# Substitutions in a minibinder against an I-HmuI-like NUMOD-like domain

A surface rich in glycine gives a binder few side chains to grip. This site, on a DNA endonuclease I-HmuI-like NUMOD-like domain-containing protein from unclassified Caudoviricetes, combines glycine-rich loops with aromatic rings, a leucine and an arginine. A binder has to cover the nonpolar parts without leaving the polar backbone between them short of hydrogen bonds.

Target sequence: MAVFIPVIATSIATGQKFAYKSMSEAARLGGFDRSCIFSCIHGQSESHGGFTFTTRAKLRPQKGPTAHHRIADCLNSGMTREETAKHLNISTKTIRSRLPICRRLGLINEGI

Starting binder, 63 residues: SPPSPEDVRRMQYILAHMRAVGLPPETVARIRRLFERTGDYEAAKDEAFRLMDEWYARNYGAS

Predicted complex (target, then binder):
Amino acid sequence: MAVFIPVIATSIATGQKFAYKSMSEAARLGGFDRSCIFSCIHGQSESHGGFTFTTRAKLRPQKGPTAHHRIADCLNSGMTREETAKHLNISTKTIRSRLPICRRLGLINEGI
Amino acid sequence: SPPSPEDVRRMQYILAHMRAVGLPPETVARIRRLFERTGDYEAAKDEAFRLMDEWYARNYGAS
Repeated sequence: MAVFIPVIATSIATGQKFAYKSMSEAARLGGFDRSCIFSCIHGQSESHGGFTFTTRAKLRPQKGPTAHHRIADCLNSGMTREETAKHLNISTKTIRSRLPICRRLGLINEGI
Repeated sequence: SPPSPEDVRRMQYILAHMRAVGLPPETVARIRRLFERTGDYEAAKDEAFRLMDEWYARNYGAS
């Protein structure tokens, strides 16, 4: 599915912007991870590599939440890791292994 | 062997991104020298992103 949407990478720290013709070009030239760019553009993640990613192009609506979003939603609602594990039918070890990714993607509230 | 012209161009973007994130000039120079010494774009890019991620998390991710 080769959709060429333009991408603007903006540094959170400085506001400096870098324009690319597509997500694939941003990955090839700028070294970014294409799936992380996708997540940022679709609002699943806040940032990648210290940059935010935006586009003027019309985006297709995303289908339901990912596994990382499901874990994050449970924790953000006040559930313990044990309650989350039971609710999602996964182990607490799985939750612990996914927390760094959830934090890196900006999915969980500060302090969790 | 010398890096390809494409890898030289790609490294220029990497170094510009490091500066744009706010990494110290000596850190940017370390990556430039690593690339110049090895000619290995992928290795230099991976290390640059590790440093950018670490720097951002330390300075903006928890405060």

All structures and effects described here are predictions from a structural model, plausible but not verified by experiment.

Helix 1 of the starting binder runs from target R28, which forms a salt bridge with binder E6, to target S11 and T14, which make backbone hydrogen bonds with binder A20. In between, binder H17 sits among the target's aromatic rings. Helix 3 lies along the target's loops. Each mutant is compared with the parent sequence, meaning the best design up to that point.

## F49E

F49E, in binder helix 3, is predicted to weaken binding greatly. The parent's phenylalanine rests against target G31 and F32, whereas the mutant cannot be placed on the target with confidence. Glutamate probably fits poorly because it removes a flat nonpolar surface and brings a charge that is costly to bury.

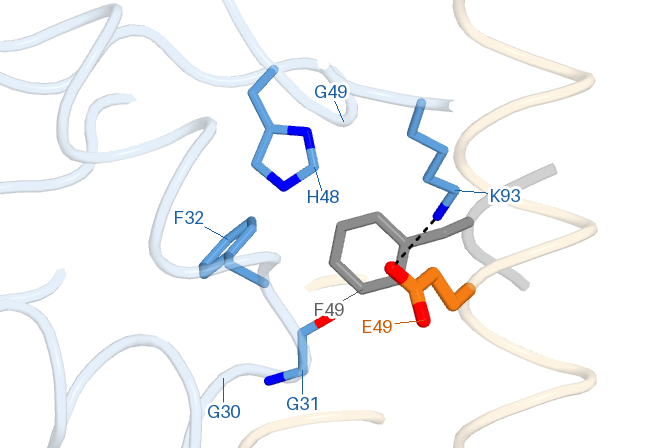
F49E near target G30, G31, F32 and H48, with the old side chain in gray, the new one in orange and target residues in blue. Dashes in these pictures mark polar contacts in a single prediction; some don't hold up in repeat predictions, and the text doesn't count them.

## Y13V and I14M

With Y13V and I14M together in helix 1, the binder is far less likely to bind, by the model. Binder Y13 lies against target Y20 and L29, while I14 only grazes target G30 and G31. No reliable pose emerges for the mutant. Valine may be too short to replace the ring, and it favors helices less, but methionine could share the responsibility.

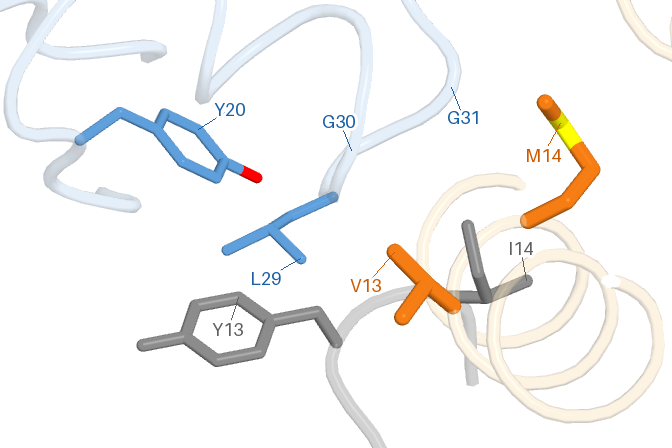
Y13V and I14M beside target Y20, L29, G30 and G31.

## I14V and Y60R

The mutant combining I14V in helix 1 with Y60R in helix 3 comes out ahead in the prediction and becomes the parent sequence. Valine skims target G30 and G31 much as isoleucine does. Arginine gives up the tyrosine's contact with target A13 and finds no steady partner, while binder M52 gains contact with target F51. That added nonpolar packing may explain the gain, though neither substitution can be credited alone.

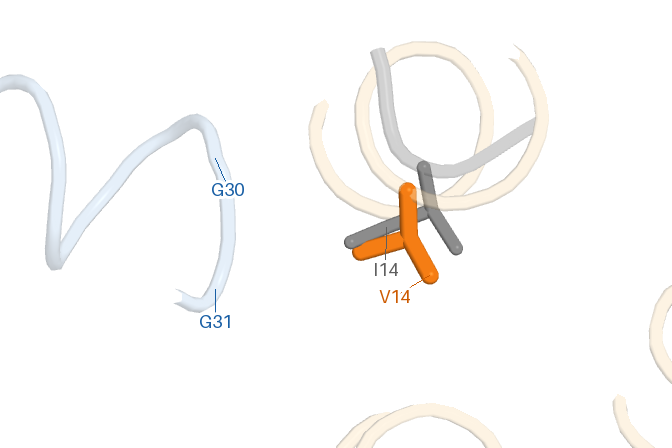
I14V next to target G30 and G31.

## R10E and M52V

Predicted binding is much weaker when R10E in helix 1 joins M52V in helix 3. In the parent, binder R10 hydrogen-bonds to the backbone of target R28 and leans on L29, and binder M52 reaches target F51. The mutant has no dependable docked position. Glutamate cannot donate that hydrogen bond and valine has less reach than methionine, so either could contribute.

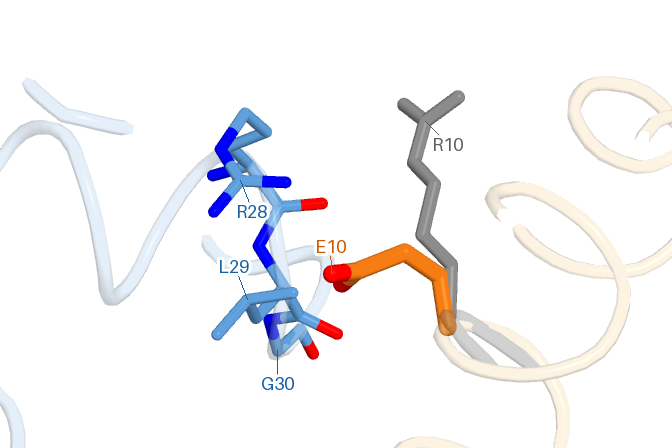
R10E, overlaid on the parent's pose, with target R28, L29 and G30.

## Y13H

Y13H, in helix 1, is predicted to strengthen binding and is carried forward. Histidine preserves the tyrosine's packing against target Y20 and L29 and adds a hydrogen bond to Y20. The likely advantage is a compact ring that still covers this patch while presenting a nitrogen to the target's hydroxyl group.

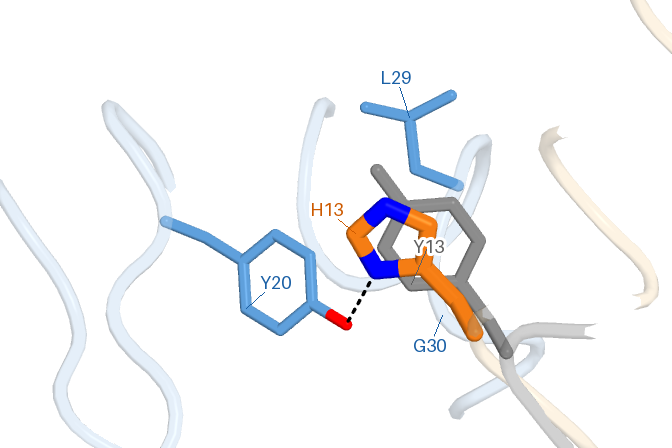
Y13H alongside target Y20, L29 and G30.

## F49Y and D53V

Pairing F49Y with D53V in helix 3 leaves the mutant behind in the prediction. Tyrosine stays against target G31 and F32 and adds a hydrogen bond to the backbone of G30, but loses the phenylalanine's contact with target H48. Binder V21 also parts from target G50. Binder position 53 remains peripheral, brushing target G49 and R104 as aspartate and H48 and G49 as valine. The new hydrogen bond may not repay the disturbed packing, although a cost from D53V cannot be excluded.

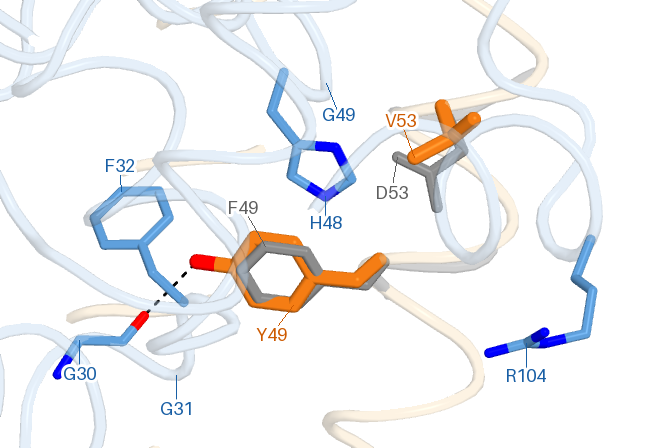
F49Y and D53V with target G30, G31, F32, H48, G49 and R104.

## V14F and R60K

By the model, V14F in helix 1 with R60K in helix 3 makes binding far less likely. Binder V14 makes only glancing contact with target G30 and G31, and binder R60 has no steady partner. The model settles on no convincing complex for the mutant. A bulky ring crowding the target's glycines seems a likelier cause than the conservative change to lysine, but the two are not separated.

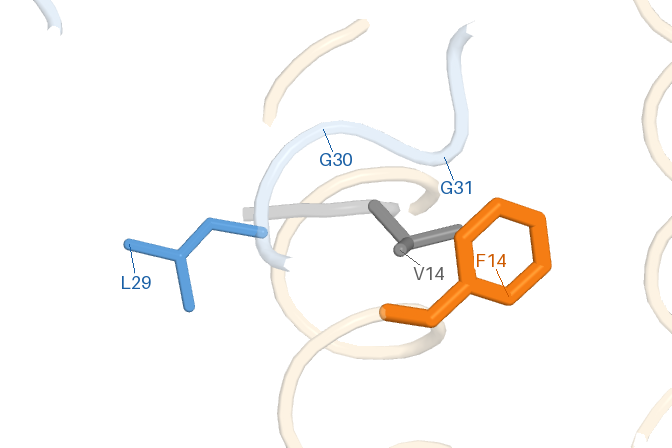
V14F near target L29, G30 and G31.

## R10Q

R10Q, in helix 1, comes out far behind in the prediction. Like arginine, glutamine hydrogen-bonds to the backbone of target R28 and touches L29, and it also lies against R28. Farther along the helix, binder V21 loses contact with target G50. These small differences do not explain so large a drop, which may instead reflect the lost positive charge.

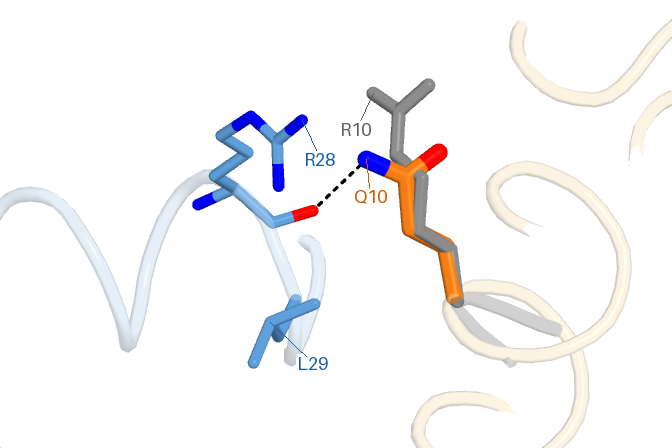
R10Q beside target R28 and L29.

## R10K

With R10K at the same position, predicted binding is weaker. Lysine rests against target R28 and L29 but lacks arginine's hydrogen bond to the R28 backbone. It nevertheless costs less than glutamine, suggesting that both charge and hydrogen bonding matter and that arginine supplies them together. The local contacts show no acidic partner to account for a preference for positive charge.

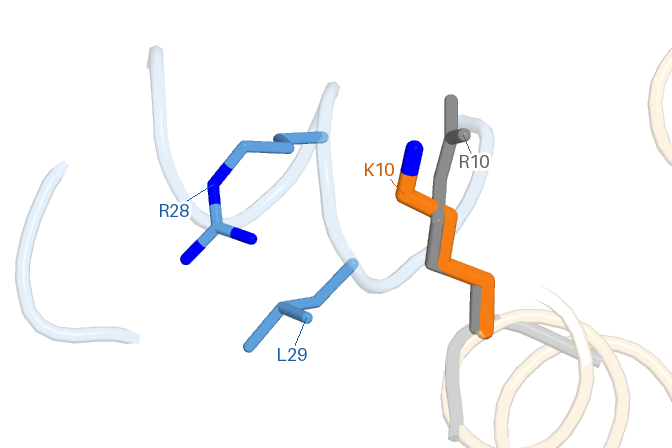
R10K beside target R28 and L29.

## Y56D

Y56D, in helix 3, leaves predicted binding about the same, and the parent sequence stands. Tyrosine spans target I12, S47 and G50, whereas aspartate reaches only G50. Binder R9 also no longer sits near the like charge of target R28. Either the ring contributes little, or reduced repulsion offsets its loss.

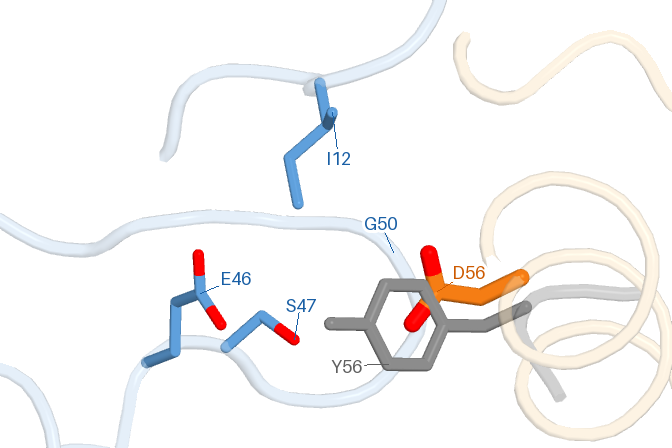
Y56D with target I12, E46, S47 and G50.

## F49H

The helix 3 substitution F49H is predicted to weaken binding sharply. Histidine still meets target G31 and F32, but the phenylalanine's contact with target H48 disappears. A ring alone is apparently not enough here, and the smaller, more polar imidazole probably covers this loop less well than a phenyl group.

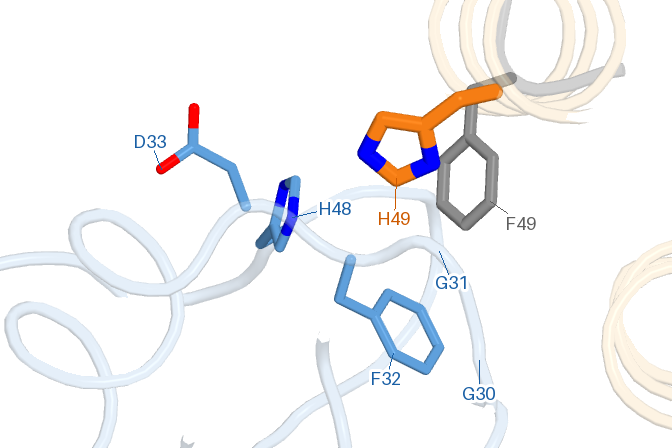
F49H among target G30, G31, F32, D33 and H48.

## F49S and W55Y

A mutant carrying F49S and W55Y, both in helix 3, is much less likely to bind, by the model. In the parent, binder F49 covers target G31, F32 and H48, and binder W55 touches target A13. The mutant's placement is too uncertain to assign contacts. Losing the phenyl ring to a small polar side chain would fit the other results at position 49, though W55Y may add to the effect.

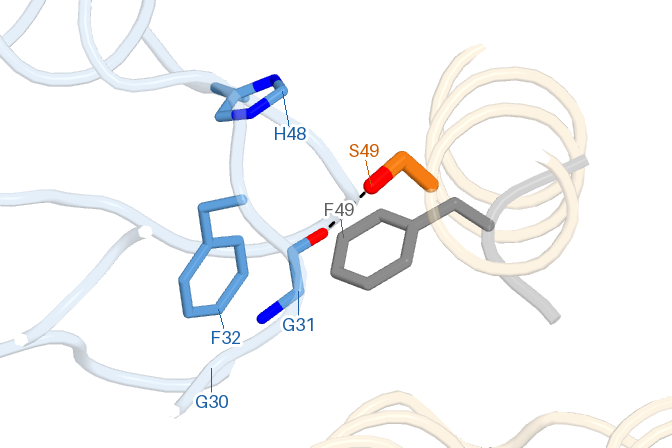
F49S near target G30, G31, F32 and H48.

## K45Y

Predicted binding is far weaker with K45Y in helix 3. The parent's lysine lies against target G31, and with tyrosine the model finds no trustworthy pose. A flexible chain may fit beside this loop where a rigid ring cannot, or the positive charge may matter. This substitution changes both properties at once.

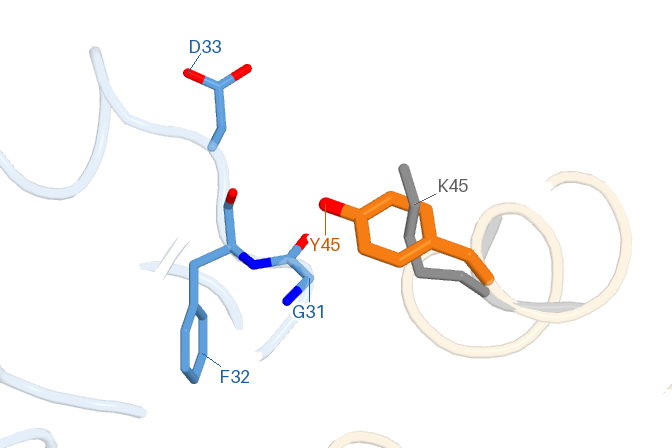
K45Y, overlaid on the parent's pose, with target G31, F32 and D33.

## W55Q and Y56V

Together, W55Q and Y56V in helix 3 are predicted to strengthen binding, and both enter the parent sequence. Glutamine gives up the tryptophan's contact with target A13. Valine only brushes target G49 and G50, where tyrosine lies across I12, S47 and G50. Reduced packing does not readily explain a gain. Binder R9 is no longer close to target R28, which may ease repulsion, but the same change accompanies Y56D without a net benefit.

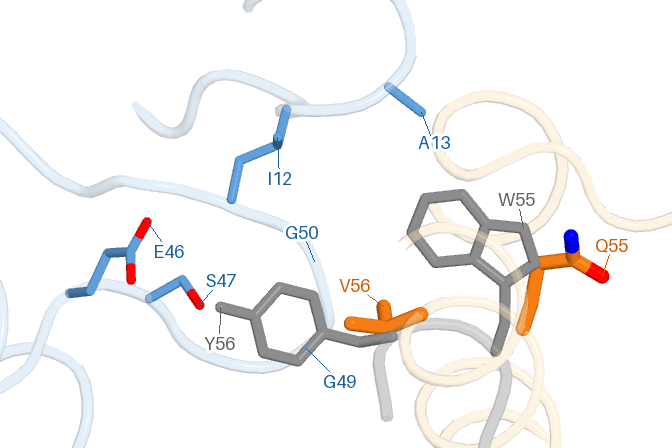
W55Q and Y56V with target I12, A13, S47, G49 and G50.

## R10E

On its own, R10E in helix 1 falls far behind the parent in the prediction. Arginine holds the backbone of target R28 and lies against L29, while the glutamate mutant yields no reliable complex. Reversing the charge and removing the hydrogen-bond donor thus appears sufficient for a large loss, even with binder M52 intact.

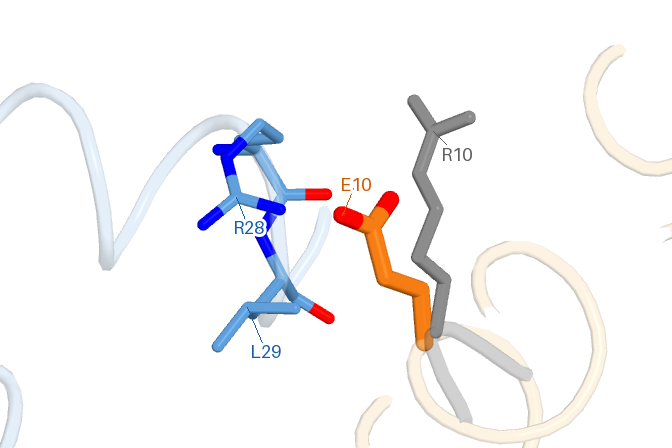
R10E, overlaid on the parent's pose, with target R28 and L29.

## R10Q and R60P

Combining R10Q in helix 1 with R60P in helix 3 is predicted to weaken binding greatly. Glutamine again keeps the hydrogen bond to the backbone of target R28 and contacts R28 and L29. In this parent, binder R60 hydrogen-bonds to target S47, and proline loses that link and may disturb the end of the helix. Given its earlier result, R10Q could account for the drop by itself.

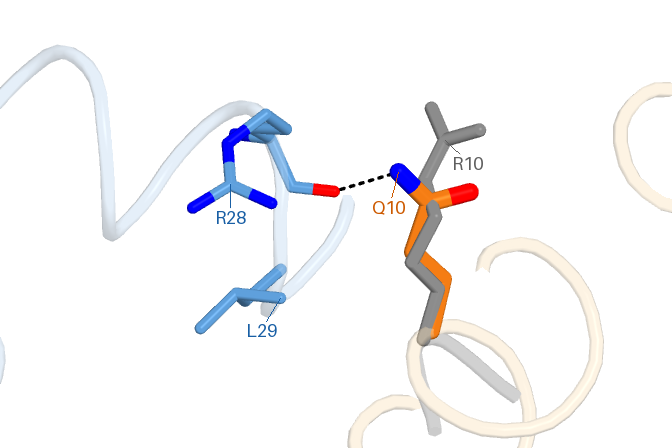
R10Q next to target R28 and L29.

## V56E and R60M

The helix 3 pair V56E and R60M comes out roughly level in the prediction and is not carried forward. Where valine makes only light contact, glutamate hydrogen-bonds to target S47 and the backbone of G50, and rests against G50. Methionine loses the arginine's hydrogen bond to target S47, and binder A20 loses contact with target F51. The gains and losses may cancel, or this edge may contribute little.

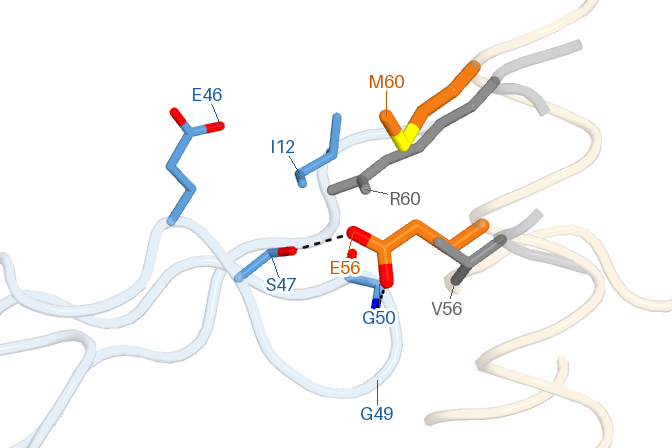
V56E and R60M with target I12, E46, S47, G49 and G50.

## The design with Y13H, I14V, W55Q, Y56V and Y60R

The best design overall carries Y13H, I14V, W55Q, Y56V and Y60R. Its predicted binding is much stronger than that of the starting binder, and its interface is modelled with confidence.

Final sequence: SPPSPEDVRRMQHVLAHMRAVGLPPETVARIRRLFERTGDYEAAKDEAFRLMDEQVARNRGAS

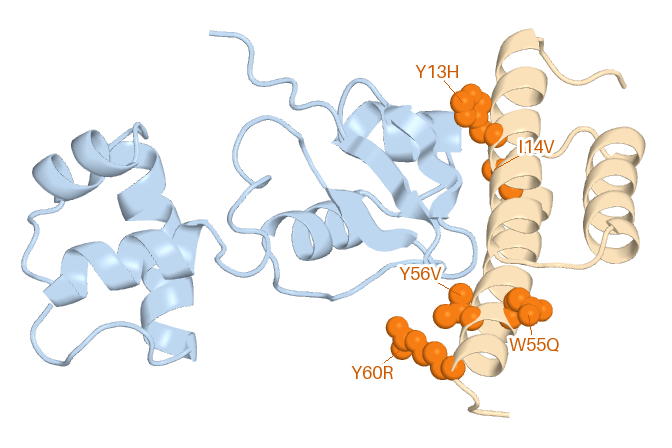
The whole final complex, with the target in pale blue, the binder in pale orange and side chains that differ from the start as orange spheres.

## What the predictions favor at this site

Binder helix 1 carries much of the modelled interface. The predictions favor arginine at position 10, against the backbone of target R28, over lysine and especially over glutamine or glutamate. At position 13 they favor histidine, which both packs against target Y20 and hydrogen-bonds to it. Position 14 accommodates valine beside the target's glycines. Methionine and phenylalanine there call for caution, although each appears only in a double mutant.

Several unchanged helix 1 residues are supported by their contacts alone. Binder E6 pairs with target R28, and binder H17 hydrogen-bonds to target Y20 and the G30 backbone from within the aromatic cluster. The small nonpolar binder residues A16, A20 and V21 together cover target F18 and F51.

On helix 3, the predictions favor phenylalanine at position 49 and lysine at 45 against the target's G31–F32 loop, and the best design keeps M52 against target F51. They argue against polar or charged replacements at 49 and against tyrosine at 45. Binder positions 55, 56 and 60 are more tolerant and do not appear to need large aromatic side chains. Extra hydrogen bonds bring no predicted gain in the mutants that give up other contacts, so the favored polar substitution is one that leaves the existing packing in place.